# Mutating a nanobody against an acylphosphatase-like domain

The target, an acylphosphatase-like domain-containing protein from Rhodobacterales: MQMAASEATEHFRITGDVGAAGFAAWITRHARKLGLRGAVLAQDAGQIDVIASGPPDLLDALSLGCSLGPQEVWVEKIERTPATALRVNDFSSMPA

The starting nanobody binder, numbered sequentially rather than by an antibody scheme: EVQLVESGGGLVQAGGSLRLSCVASGITSGILNVAWYRQPPGNERDWVATIFGGFIVFADSVKGRFTVSRDNAKNTLYLQMNSLEPEDTATYYCWDLSKRIWGQGTLVTVSS

Every structure and every effect on binding described here is a computed prediction, not a measurement.

## 1. N33I

N33I, in CDR1, lowers predicted affinity. The asparagine only grazes target V88, and the isoleucine finds no lasting partner. The binder repositions, so that its Y37 gains a hydrogen bond to the backbone of target P95 while its F52 loses target G38, A39 and V88. The added hydrophobic surface apparently goes unused, and the starting design remains the parent.

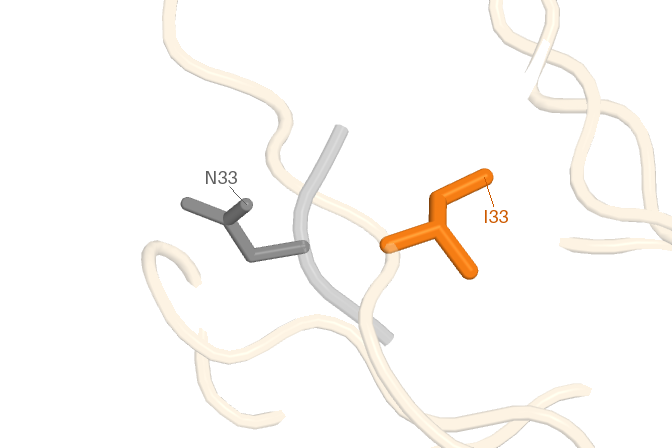
N33I, with the old binder laid onto the new pose, the old side chain gray and the new one orange; target residues, blue in the close-ups, are too distant to be drawn here. Here and below, any dashes link polar atoms that lie close in one sampled model; the description keeps to bonds found in a majority of the models.

## 2. F52L+V57L

With F52L+V57L, both in CDR2, predicted affinity is far lower. In the parent, binder F52 covers a largely nonpolar patch of target G38, A39, L41, I51, L86 and V88, and binder V57 also touches L41. The variant cannot be placed reliably, so the cause could be the lost ring, the larger residue at 57, or both.

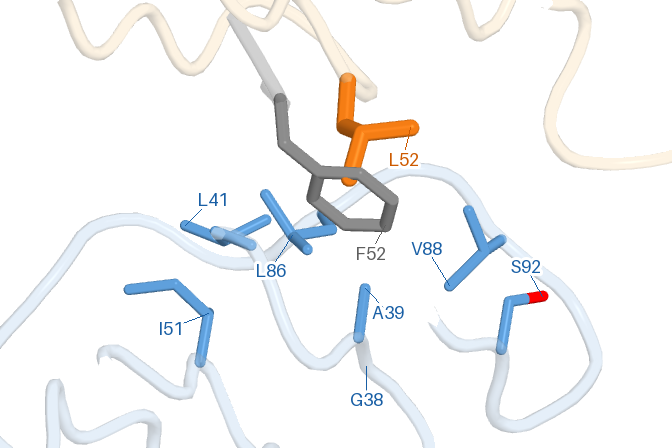
F52L with target G38, A39, L41, I51, L86, V88 and S92.

## 3. V57W

V57W gives much lower predicted affinity. The tryptophan keeps valine's contact with target L41, reaches H11 and D49, and hydrogen-bonds to D49. Meanwhile, binder L97 in CDR3 loses its backbone hydrogen bond to target S92. A bulky side chain here may gain local contacts at the expense of the overall fit.

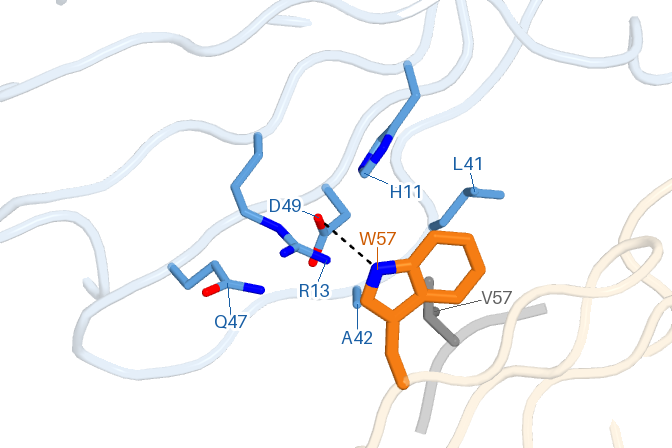
V57W with target H11, R13, L41, A42, Q47 and D49.

## 4. V57A

Predicted affinity is higher with V57A, which becomes the parent. Alanine gives up the contact with target L41, and the binder settles differently. Its Y37 now meets target M94, its W47 meets Q43 and its F55 meets D49, although its F52 lets go of G38, A39 and V88. Together with the leucine and tryptophan results, this suggests that a small residue at 57 leaves room for its neighbors to fit.

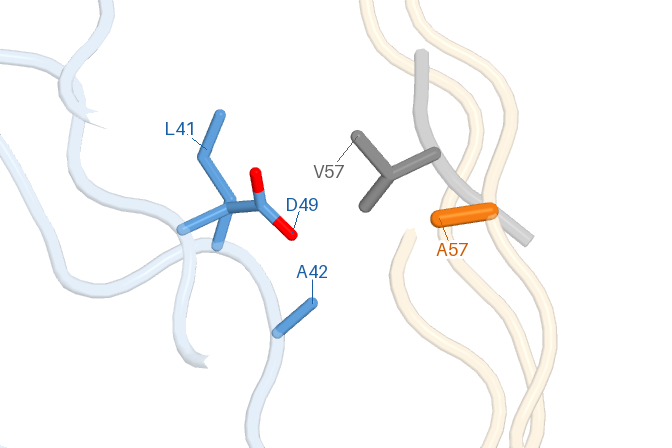
V57A with target L41, A42 and D49.

## 5. F52Y+L97F

F52Y+L97F raises predicted affinity, and both mutations are carried forward. Binder Y52 keeps target L41 and L86 but drops I51. In CDR3, binder F97 keeps L41 and trades L86 for M94. The binder moves again, and its R100 leaves target S92. Aromatic rings plausibly suit the exposed leucine and methionine side chains here, but neither mutation can be credited separately.

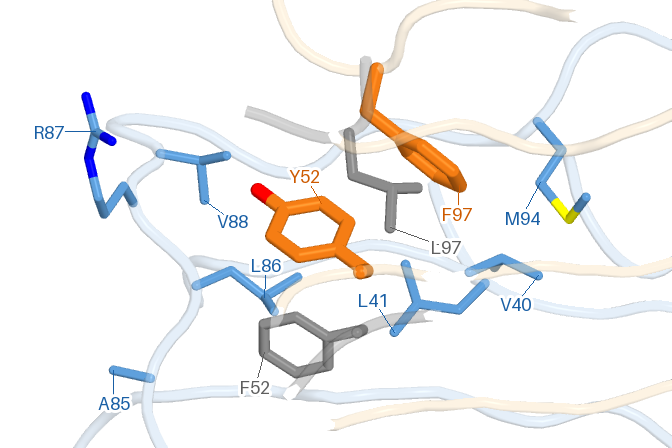
F52Y+L97F with target V40, L41, A85, L86, R87, V88 and M94.

## 6. I31V+Y52M

For I31V+Y52M, predicted affinity falls sharply. Binder position 31, in CDR1, has no persistent contact with either side chain, and methionine at 52 touches the same target L41 and L86 as tyrosine. The contacts therefore do not explain the drop, though a flexible chain may fill this space less well than a flat ring.

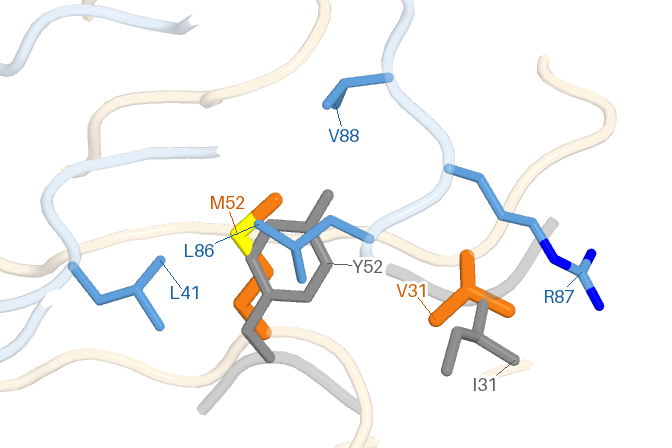
I31V+Y52M with target L41, L86, R87 and V88.

## 7. F55I

F55I leaves predicted affinity well below the parent's. Binder F55, in CDR2, spans H11, L41, D49 and I51 on the target's strands, whereas isoleucine reaches only H11 and L41. Binder W95 also loses target M94. In this parent, the ring seems to supply coverage that nothing else replaces.

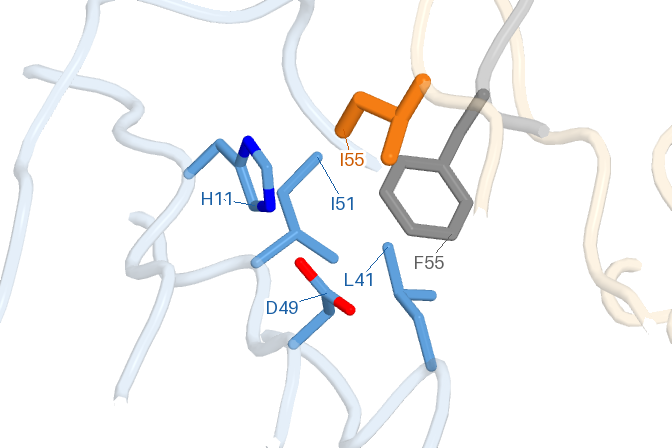
F55I with target H11, L41, D49 and I51.

## 8. G30Q+F55K

Predicted affinity is far lower for G30Q+F55K, and no dependable binding arrangement emerges. Binder G30, in CDR1, has no regular target partner to lose. Lysine at 55 might in principle pair with target D49, but it would also bring a charge near the nonpolar L41 and I51. Either mutation could be responsible.

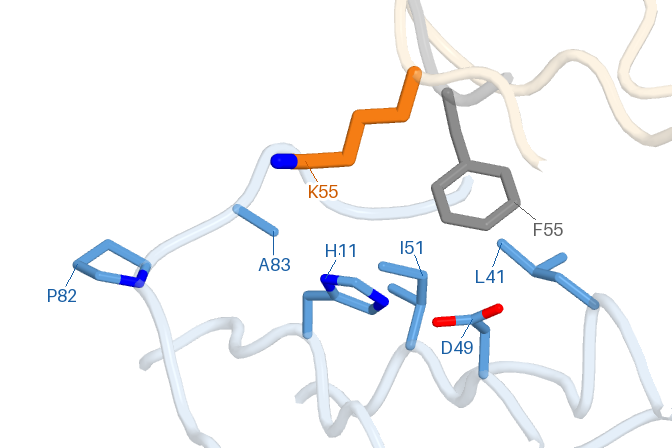
F55K with target H11, L41, D49, I51, P82 and A83.

## 9. G30P+F55V+F58Y

G30P+F55V+F58Y results in lower predicted affinity. Binder P30 stays clear of the target, and V55, like isoleucine, keeps target H11 and L41 but loses D49 and I51. Binder Y58 adds a backbone hydrogen bond to target Q47. Elsewhere, binder Y52 gains target A39 and I51 and binder F97 gains A39, while binder Y37 loses M94. The gains may only partly make up for the missing ring.

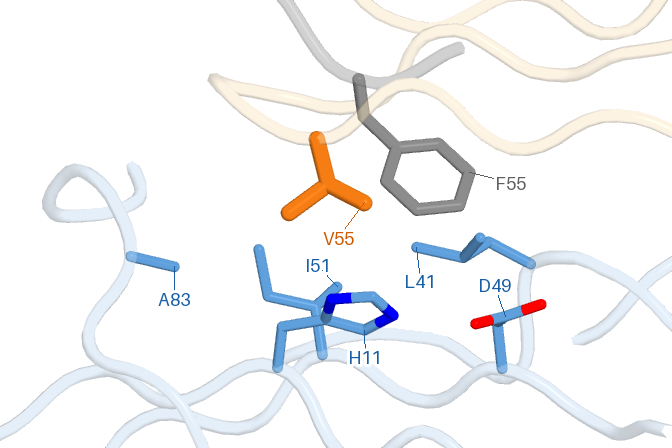
F55V with target H11, L41, D49, I51 and A83.

## 10. S29V+A59S

S29V+A59S leaves predicted affinity about the same, and the parent is retained. Binder position 29, in CDR1, does not engage the target before or after. Position 59, in CDR2, just brushes target D44 as either alanine or serine, so the new hydroxyl appears to add little.

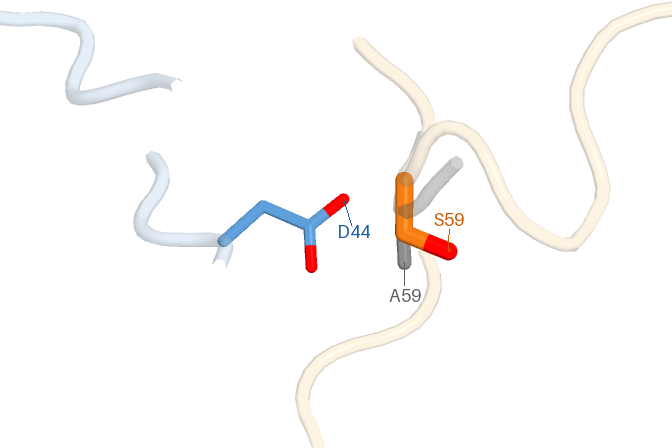
A59S with target D44.

## 11. I31Y+R100N

A large fall in predicted affinity follows I31Y+R100N. Even as tyrosine, binder position 31 forms no stable contact. In CDR3, binder R100 hydrogen-bonds to the backbone of target S93, whereas the shorter asparagine only skims S92 and S93. As the binder reorients, its F97 gains target A39, but its Y37 loses P95 and its W47 loses M94. Arginine's reach may help hold this edge, though the mutation at 31 could also contribute.

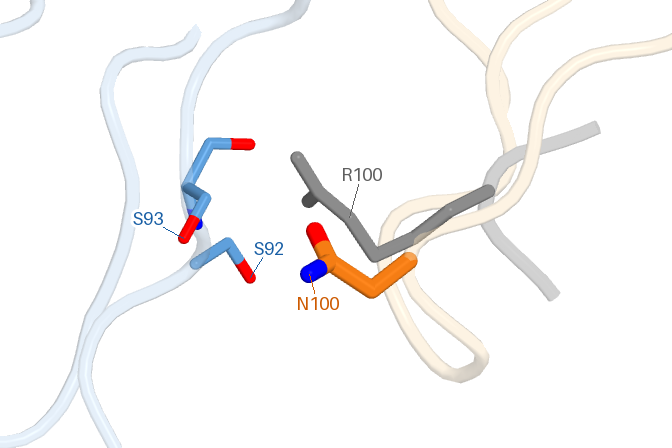
R100N with target S92 and S93.

## 12. G53D+F55I+I56Y

With G53D+F55I+I56Y, all in CDR2, predicted affinity is higher, and this variant becomes the parent. Binder positions 53 and 56 previously had no consistent partners. Now D53 hydrogen-bonds to target T84, and Y56 makes a backbone hydrogen bond to target R13. Binder I55 retains only target H11, and binder W95 loses M94. In the new orientation, binder Y52 regains target I51 and hydrogen-bonds to the backbone of T84 and A85.

F55I alone is strongly unfavorable in step 7, so its company matters. Polar contacts with the target's loop plausibly replace the support that the ring gave, although the shares of D53 and Y56 cannot be separated.

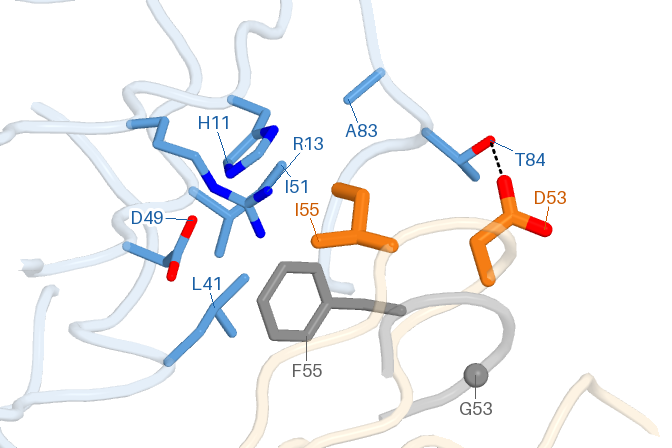
F55I and G53D with target H11, R13, L41, D49, I51, A83 and T84.

## 13. S98D

S98D, in CDR3, makes predicted affinity much lower. The serine lightly touches target L86, R87 and V88. Aspartate forms a salt bridge with R87, but neighboring binder F97 loses target L86. An exposed salt bridge may not repay the disturbed packing, or the cost of putting a charge beside nonpolar side chains.

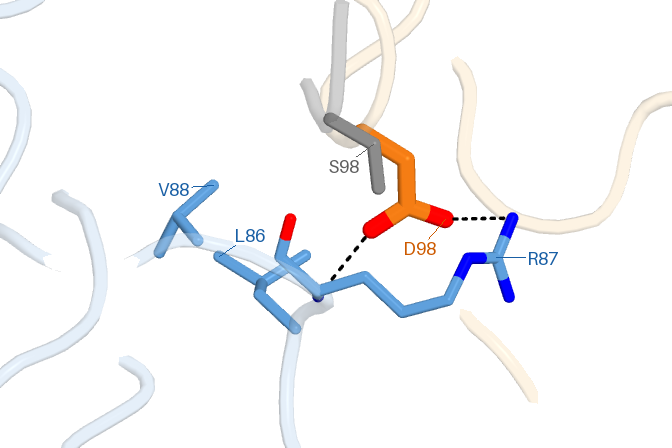
S98D with target L86, R87 and V88.

## 14. Y52I+R100V

Y52I+R100V is far lower in predicted affinity and yields no trustworthy complex. In the parent, binder Y52 lies against target L41, I51 and L86 and hydrogen-bonds to the backbone of T84, A85 and L86. Binder R100 now forms a salt bridge with target D90. The branched, nonpolar replacements can supply neither polar interaction, which probably explains the result.

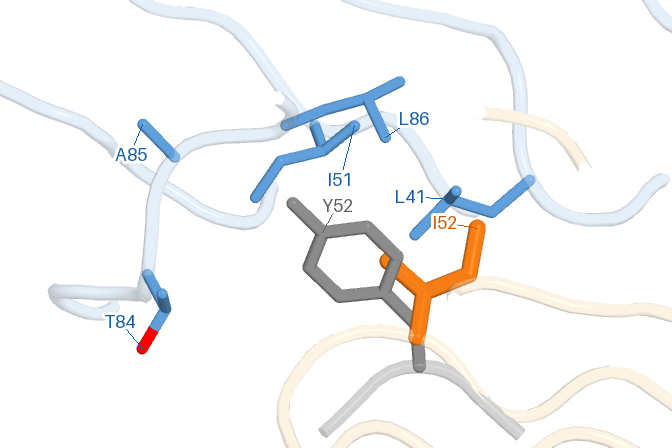
Y52I, with the variant laid onto the earlier design's pose, and target L41, I51, T84, A85 and L86.

## 15. Y52F+R100S

Predicted affinity drops steeply with Y52F+R100S. Phenylalanine preserves the packing against target L41, I51 and L86, but the hydrogen bonds to the loop backbone disappear. Serine at binder position 100 no longer reaches the target, ending the salt bridge with D90. The ring alone thus seems insufficient, though the loss cannot be divided between the hydroxyl and the charge.

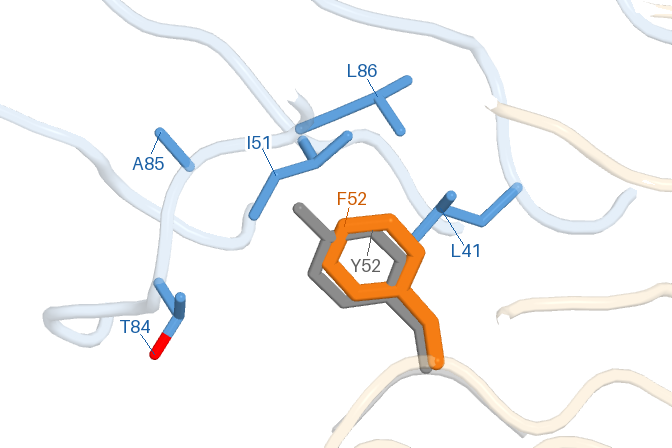
Y52F with target L41, I51, T84, A85 and L86.

## 16. T50S+W95E

T50S+W95E brings much lower predicted affinity, with no credible placement of the binder. In CDR2, binder T50 both touches target L41 and hydrogen-bonds to its backbone, while W95 in CDR3 rests against target P95. Serine keeps a hydroxyl but loses a methyl group. Glutamate puts a charge where a ring meets proline, which is chemically the likelier cause, although neither mutation is tested alone.

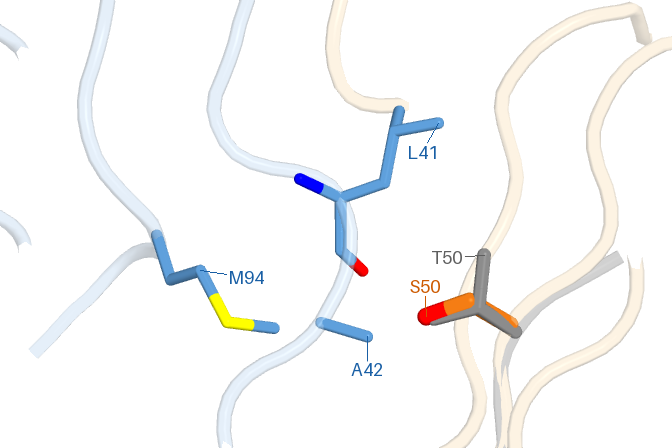
T50S, with the variant laid onto the earlier design's pose, and target L41, A42 and M94.

## 17. S98T

Predicted affinity is essentially unchanged by S98T, so serine stays. Threonine makes the same glancing contact with target L86, R87 and V88. Compared with aspartate, a small neutral side chain appears easy to accommodate at this binder position.

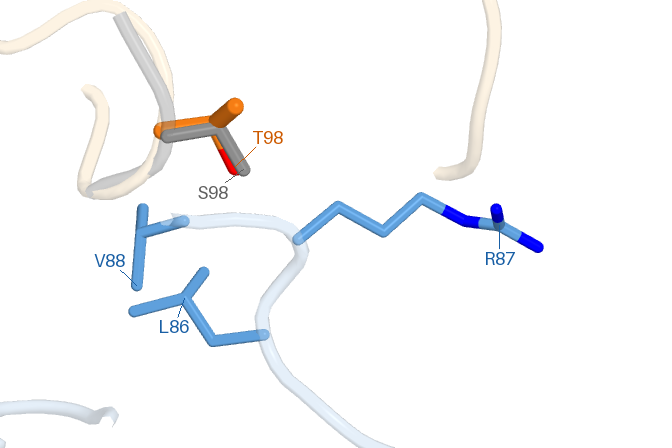
S98T with target L86, R87 and V88.

## What the predictions favor

The best design comes from step 12 and carries F52Y+G53D+F55I+I56Y+V57A+L97F. Its interface is modelled with confidence, and its predicted affinity is far higher than that of the starting nanobody.

Its sequence is: EVQLVESGGGLVQAGGSLRLSCVASGITSGILNVAWYRQPPGNERDWVATIYDGIYAFADSVKGRFTVSRDNAKNTLYLQMNSLEPEDTATYYCWDFSKRIWGQGTLVTVSS

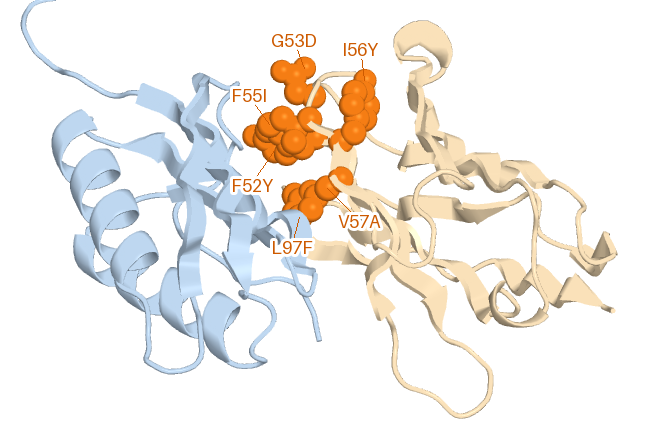
The final complex, with the target pale blue, the binder pale orange and the side chains that differ from the start as orange spheres.

The predictions favor aromatic cover for the target's nonpolar surface. Binder Y52 and F97 share target L41 and L86, and binder T50 adds packing and a hydrogen bond at L41. Binder Y37, W95 and W102 gather around target P95, while binder W47 covers A42, Q43, D44 and M94. Of these, Y37, W47 and W102 are never mutated, so their importance is inferred from contacts alone.

Around this core, the favored design supplies polar partners: binder Y52 for the backbone of target T84, A85 and L86, binder D53 for target T84, binder Y56 for a backbone hydrogen bond with target R13, and binder R100 for target D90. Every variant that replaces Y52 or R100 is far lower in predicted affinity, although each carries a second mutation.

Binder position 57 does best when small, and position 98 when small and neutral. Removing the ring at 55 is favored only alongside D53 and Y56. The predictions argue against bulk at 57, aspartate at 98 and probably a charge at 95, and no variant with a CDR1 mutation improves on its parent. A new hydrogen bond or salt bridge appears worthwhile only when the rest of the interface still fits.